# Minibinder mutations at the surface of a DsrE family protein

Target, a DsrE family protein: MEHHAGKKLVVLWTSGEKITAMNMVMLYCLNSKLKGWWDEVTLLVWGASTGLLAEDGEIQTYLSTLQEAGVEVIACKKCAENLGAAEKLENLGVKVFYTGQYLTEKIQSGHKILSV

Starting minibinder: QTLEEVFAAFEASMARLRNSPPRSRPDAKLQRRIFKRARSIRRAYPSVKREQRRQKRAGPGDGKAARKLAKMTRHLKLRMQGSMKVIQILLQ

In silico complex, binder last:
């Protein structure tokens, strides 16, 4: 297992709960980049978090801060389509695609996964 | 807040960052990213402004172009606001 893959983090963000989103999920992603704790940080939006991100302006402001700090943000296309959110997320600069194989490949390659 | 007001604030923040040597290797990397992303913001700004002026002259249509412009304008404001927040943290 390659050592540098152990410094690469995927945060699988499923919860639609806003206090947790702002005070743990997005905060940890931001600090991880600002303080250099991880070489790469990806926030994978999948589940109820899709609706929260598509509709809440305060969350969208935090998203823009994450993206400017260098956190990659991606979202499950099937989930976003089921919720009618795909265009909204794409307009916010989120890459939307079918992420199941992506997540599988990251787990198998040794990326660290944090699920919230 | 108008797109113009947000852009002026963004440029002021960029100027302050330009005059502030980074304190660490992670800060230097983030500063370089912010400058690189600023080029994209600066390219997008006049394009959005031109479309705003075009739609003002043309008057109402079927609304599809106006909705697209509103989304583009909001996204550009969000990008600038995100940059300003990161700059604020770098300058603390």
């Amino acid at each position: 297992m390659e050592h540098h893959a152990g410094k690469k983090l995927v945060v699988l963000w499923t919860s639609g709960e806003k206090i947790t989103a702002m005070n743990m999920v997005m905060l940890y992603c931001l600090n991880s980049k600002l303080k250099g704790w991880w070489d790469e940080v990806t926030l994978l939006v999948w589940g109820a978090s899709t609706g929260l991100l598509a509709e809440d302006g305060e969350i969208q402001t935090y998203l823009s801060t994450l993206q400017e700090a260098g956190v990659e943000v991606i979202a499950c296309k099937k989930c976003a389509e089921n919720l009618g959110a795909a265009e909204k997320l794409e307009n916010l600069g989120v890459k939307v695609f079918y992420t199941g194989q992506y997540l599988t490949e990251k787990i198998q390659s040794g990326h660290k996964i944090l699920s919230v | 807040q108008t797109l113009e007001e947000v852009f002026a604030a963004f440029e002021a923040s960029m100027a302050r960052l330009r005059n502030s040597p980074p304190r660490s290797r992670p800060d230097a990397k983030l500063q370089r990213r912010i400058f690189k992303r600023a080029r994209s913001i600066r390219r997008a700004y006049p394009s959005v402004k031109r479309e705003q002026r075009r739609q003002k002259r043309a008057g109402p249509g079927d609304g599809k172009a106006a909705r697209k412009l509103a989304k583009m304008t909001r996204h550009l404001k969000l990008r600038m606001q995100g940059s300003m927040k990161v700059i604020q943290i770098l300058l603390q």

All structures and binding changes described here were computed, and none was checked by measurement.

## The binder helices opposite target Q60 to G70

The first mutant, R33V with G82Y, was expected to reduce affinity greatly relative to the starting binder, which remained the reference. Binder R33, on helix 2, had hydrogen-bonded to the backbone of target Q67 and E68, while G82, on helix 3, lay just within reach of target S64, T65 and E68. The mutant could not be placed reliably. Valine cannot make those side-chain bonds and tyrosine may not have fitted, so either could have been responsible.

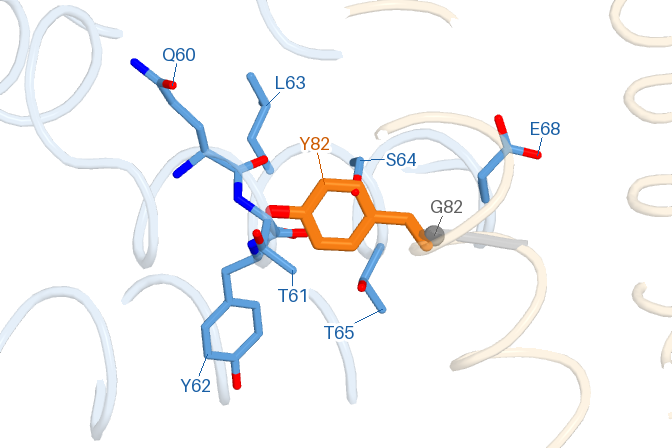
G82Y overlaid on the reference pose near target S64, T65 and E68, with the old residue in gray, the new in orange and the target's in blue. The close-ups each come from a single predicted structure, whose polar contacts are dashed; a bond that most other predictions lack is treated as absent in the text.

With L30Y and G82N, the modelled interaction got weaker. Binder L30 had rested on target A69; tyrosine added a hydrogen bond to its backbone and contact with target L34. Binder N82 met target T65. However, the binder shifted, gaining contacts along helix 3 while its R33 lost target Q67 and G70 and its I34 left target E68. The larger side chains may have displaced it.

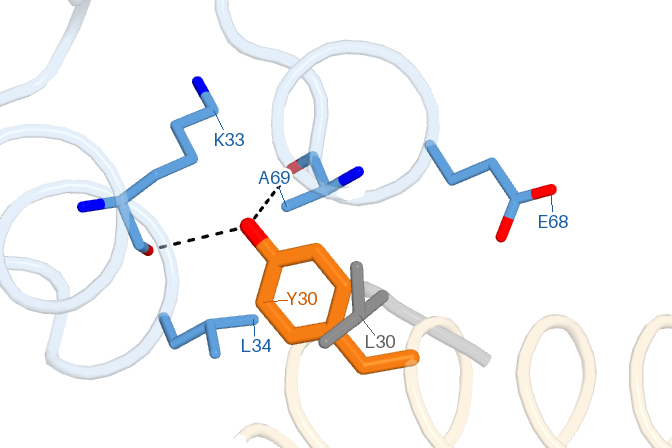
L30Y beside target K33, L34, E68 and A69.

Combining I34N with K85H was expected to reduce affinity. Binder I34 had packed against target E68, which asparagine only grazed. Binder H85 kept lysine's contact with target T65 and added a hydrogen bond, so the lost packing seemed the likelier cause.

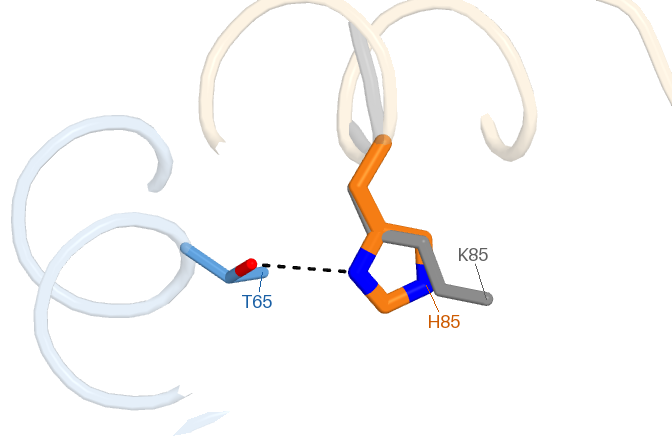
K85H beside target T65.

R74E and I89V together weakened the modelled interaction. Binder R74 had hydrogen-bonded to target Q60, whereas the shorter, oppositely charged glutamate scarcely reached target Q60 or K88. Valine, like isoleucine, lay against target L34, which pointed tentatively to the missing hydrogen bond.

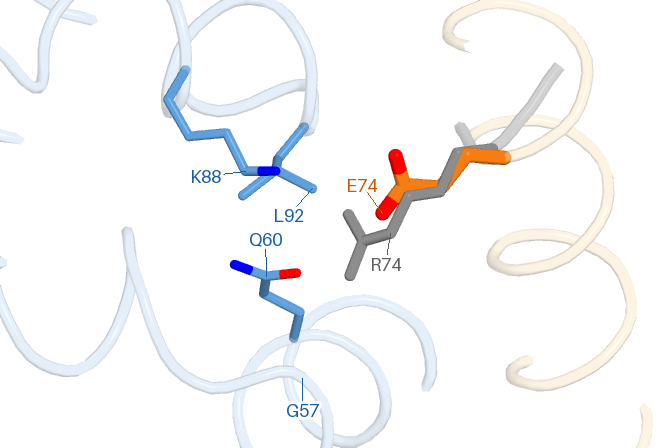
R74E near target G57, Q60, K88 and L92.

For H75Y with R79H, the modelled interaction became much weaker. Binder H75 had nestled against target N91 and L92 and bonded to the N91 backbone; the larger tyrosine kept only marginal contact with N91. Binder H79 packed against and bonded to target E68, which arginine had merely brushed, but binder I34 and S83 lost their hold on that glutamate. The new bond apparently could not offset these losses.

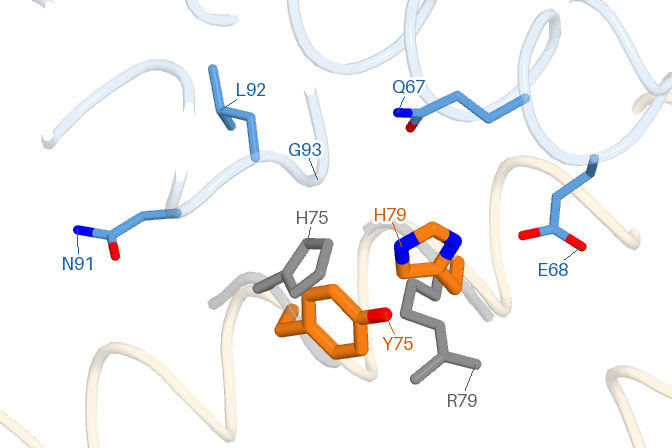
R79H and H75Y with target Q67, E68, N91 and L92.

## Target K33 to G36 and the adjoining helix

P26Q with I89L was expected to enhance affinity, and this mutant became the reference. Binder P26 had hardly reached target L34. Glutamine, longer and able to donate hydrogen bonds, engaged the backbone of target K33 and lay against G36. Binder L89 preserved the contact with target L34, which binder L30 now joined, although binder I34 left target E68. The added reach of glutamine was a plausible explanation, but leucine may also have contributed.

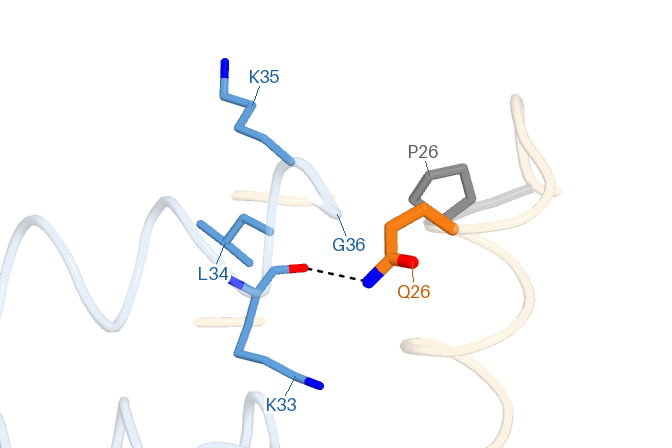
P26Q beside target K33, L34, K35 and G36.

A large reduction in affinity was predicted for R33K with R79E, and no dependable bound arrangement emerged. Lysine retains the charge of binder R33 but lacks the branched guanidinium group suited to bridging the backbone of target Q67 and E68. Replacing binder R79, which had skimmed target S64 and E68, could also have set two negative charges side by side.

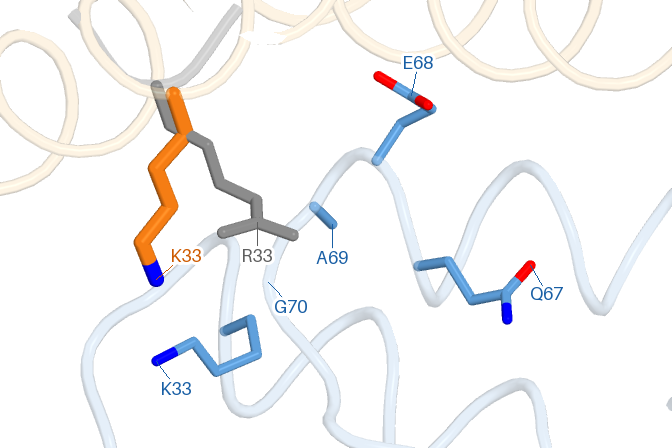
R33K overlaid on the reference pose near target Q67, E68, A69 and G70.

L78N, paired with the reversion L89I, made the modelled interaction far weaker. Binder L78 had packed against target T61 and bonded through its backbone to target S64; asparagine made little contact with either. Binder L30 also lost target A69, and binder R74 its bond to target Q60. Since I89 still met target L34, the nonpolar side chain at binder position 78 may have helped seat the helix.

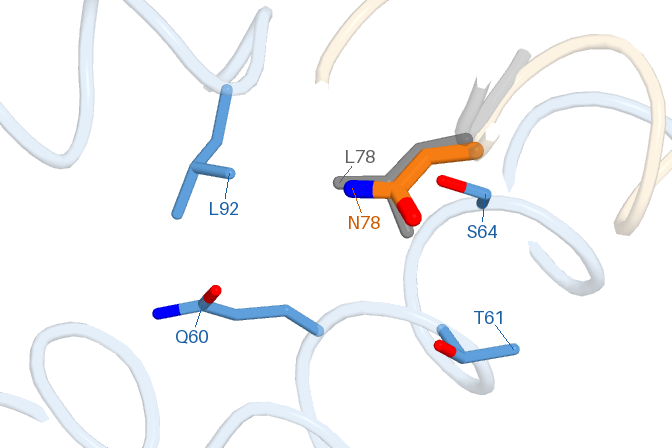
L78N among target Q60, T61, S64 and L92.

Q26I with K85H left predicted affinity about the same, and neither was kept. Isoleucine gave up the backbone bond to target K33 but covered target K35 as well as G36, while histidine added a bond to target T65. These gains may have balanced the loss.

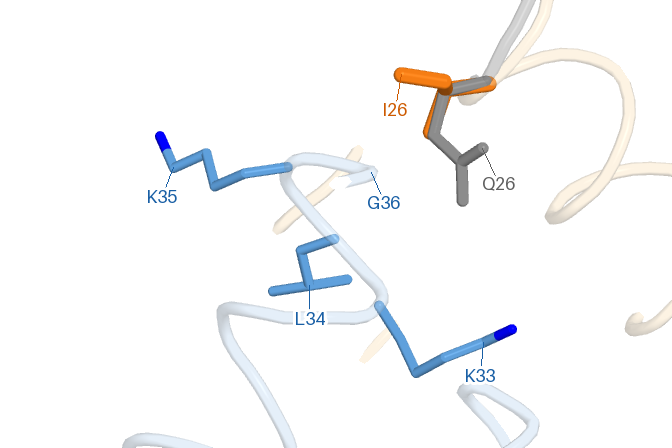
Q26I beside target K33, L34, K35 and G36.

## Around target E68

The modelled interaction got stronger with R33N and I34L, and both passed into the reference. Binder N33 retained the backbone bond to target E68 but not arginine's contacts with target Q67 and G70, and binder R37 took over bonding to the Q67 backbone. Binder L34 grazed target E68, where isoleucine had lacked a steady contact, and binder L30 left target A69. The smaller asparagine may have made room for R37, though the contacts did not clearly explain the gain.

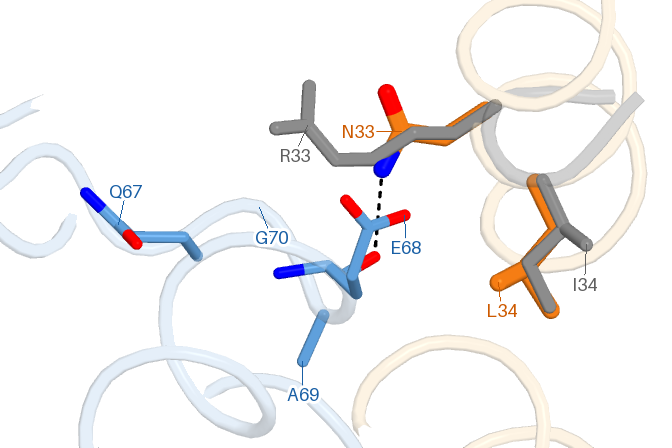
R33N and I34L opposite target Q67, E68, A69 and G70.

N33T with S83R was expected to reduce affinity sharply. Threonine lost asparagine's bond to the backbone of target E68 and found no lasting partner. Binder R83 added a salt bridge to serine's packing against that glutamate, but binder R37 lost its own bridge and packing there, and binder H75 lost its bond to target N91. The two arginines may have competed for one carboxylate.

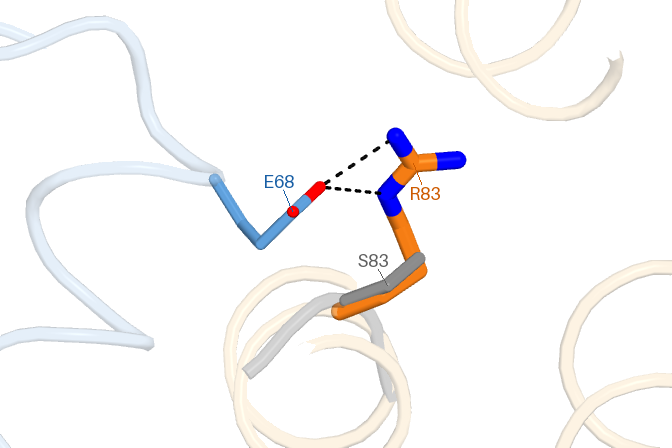
S83R beside target E68.

## The flanks near target L34 and N91

L30N and K71M were together expected to enhance affinity and were carried forward as the reference. Binder N30 kept leucine's contact with target L34 and added a hydrogen bond to its backbone. Binder M71 exchanged lysine's salt bridge with target E87 for packing against target N91. Meanwhile, binder Q26 reached target K35, and binder V86 replaced L89 against target L34. An amide suits exposed backbone, and surface salt bridges often contribute little, so either mutation could have helped.

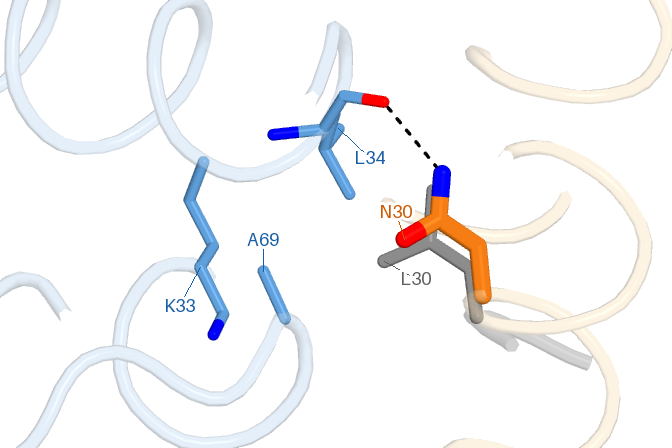
L30N near target K33, L34 and A69.

With R74Y and K85R, the modelled interaction was essentially unchanged, and the reference stood. Tyrosine maintained the hydrogen bond to target Q60 and also touched target L92, while binder L78 gained contact with Q60. Binder R85 rested on target T65 as lysine had. The existing roles were preserved, and the extra packing brought no evident benefit.

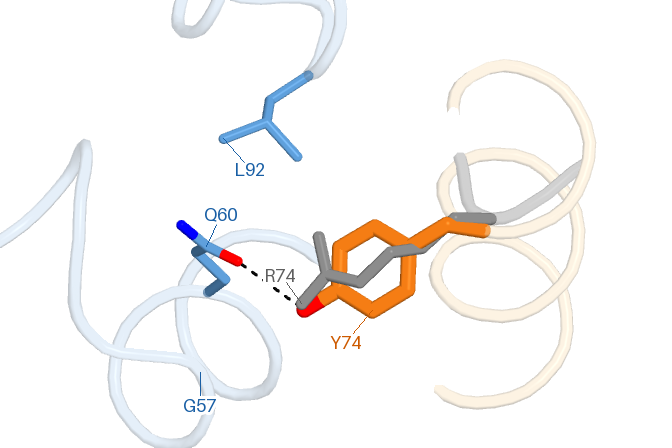
R74Y near target G57, Q60 and L92.

## Along target S64 to G70

R37A with I41E was expected to reduce affinity. Alanine removed the salt bridge and packing between binder R37 and target E68, along with the backbone bond to target Q67. Binder I41 had been only marginally in contact with E68, and glutamate now put a like charge nearby. Other contacts rearranged, with binder S83 gaining a bond to E68 and binder N33 losing one. Lost attraction and added repulsion were both plausible causes.

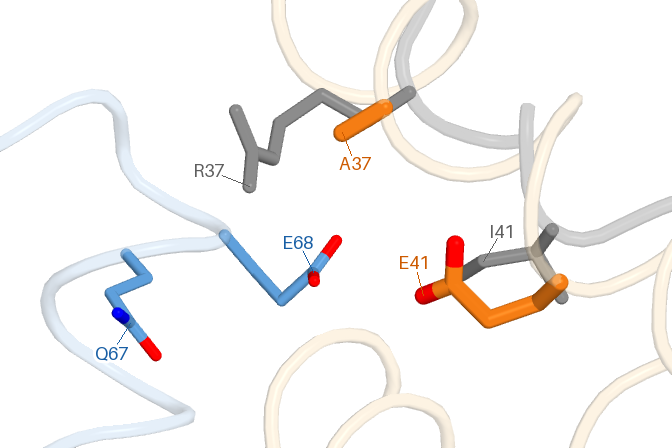
R37A and I41E opposite target Q67 and E68.

Predicted affinity hardly moved with N33R and M71A, so neither was adopted. Arginine traded the backbone bond to target E68 for one to A69 and packed against target G70, but also approached the positive charge of target K33, perhaps cancelling any gain. Alanine still touched target N91, suggesting that methionine's length was unnecessary.

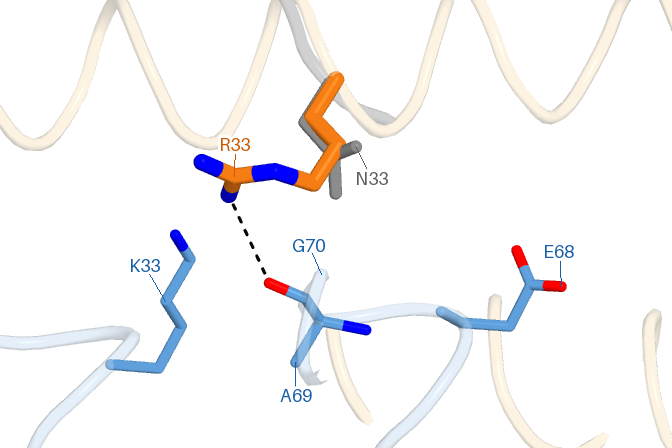
N33R among target K33, E68, A69 and G70.

Q26W with G82H gave a much weaker modelled interaction, with no trustworthy placement of the binder. Binder Q26 had lain against target K35 and G36, and G82 close to target S64, T65 and E68. Tryptophan may have been too bulky, but crowding at binder position 82 would also fit the earlier tyrosine and asparagine mutants.

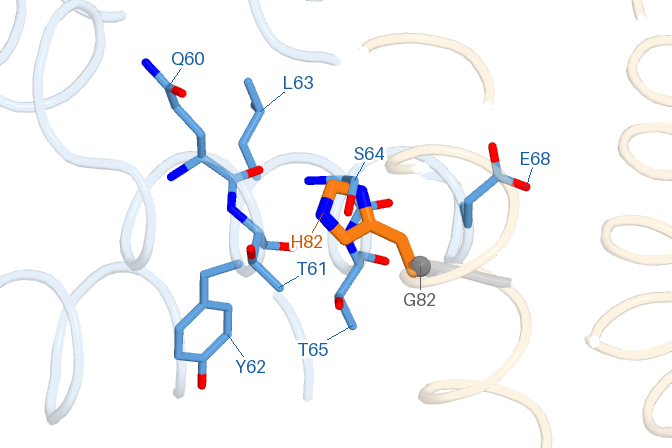
G82H overlaid on the reference pose near target T61, S64, T65 and E68.

N33H with R37S had about the same predicted affinity as the reference, which was retained. Histidine extended asparagine's backbone bonding from target E68 to Q67 and G70, and lay against target A69 and G70. Serine offered target E68 a hydrogen bond in place of a salt bridge, but binder R79 supplied a new bridge. Binder H75 lost its contacts with target N91. Neighbouring residues thus appeared able to compensate for R37.

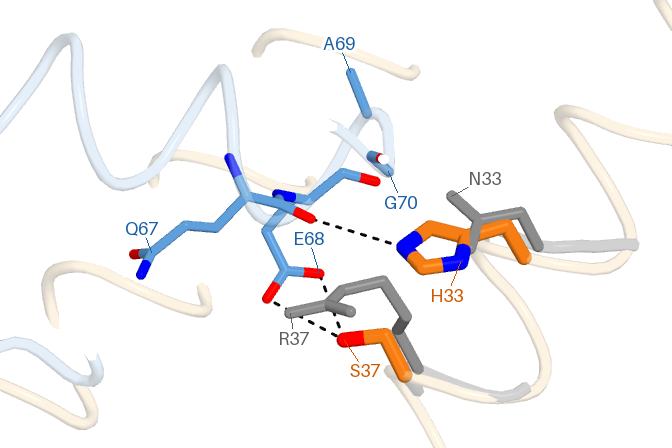
N33H and R37S opposite target Q67, E68, A69 and G70.

S83N and K85H made the modelled interaction neither clearly stronger nor weaker, and were not kept. Each preserved the old packing and added a hydrogen bond, N83 to target E68 and H85 to target T65. Binder N33 also gained a backbone bond to target A69. Such bonds may have done little more than replace bonds to water.

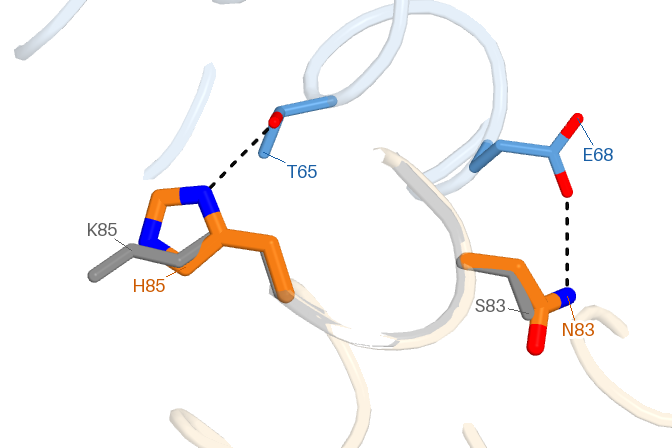
S83N and K85H beside target T65 and E68.

## The interface as a whole

The best design carried P26Q, L30N, R33N, I34L, K71M and I89L. Its interface was modelled with confidence, and its predicted interaction was far stronger than that of the starting binder.

Final sequence: QTLEEVFAAFEASMARLRNSPPRSRQDAKNQRNLFKRARSIRRAYPSVKREQRRQKRAGPGDGKAARKLAMMTRHLKLRMQGSMKVIQLLLQ

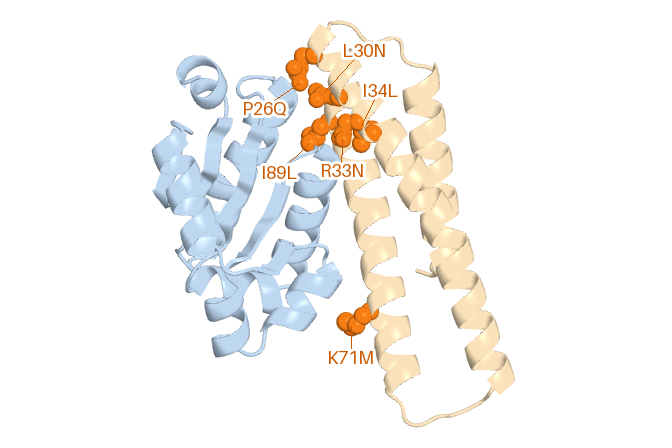
The final complex, with the target in pale blue, the binder in pale orange and side chains that differ from the start as orange spheres.

Because mutations came in pairs, the preferences of single positions remained inferences. On binder helix 2, the predictions favored polar side chains able to reach the target's backbone: Q26 and N30 near target K33 to G36, and N33 at target E68. Isoleucine at 26, and arginine or histidine at 33, appeared tolerable. They also favored a positive partner for target E68, supplied by binder R37 or, in one mutant, R79.

On binder helix 3, the predictions favored a hydrogen-bond donor at 74 for target Q60, histidine at 75 against target N91 and L92, leucine at 78 near target S64, and glycine at 82. Nonpolar side chains suited binder positions 71, 86 and 89, with V86, never varied, spanning target L34, T65, E68 and A69. Binder position 83 accepted serine or asparagine against target E68, and 85 accepted lysine, arginine or histidine against target T65.

The predictions disfavored binders carrying a side chain at 82, glutamate at 41, 74 or 79, valine, threonine or lysine at 33, asparagine at 34 or 78, tyrosine at 75, or arginine at 83. Extra contacts alone did not ensure a stronger modelled interaction, particularly when they displaced existing ones around target E68.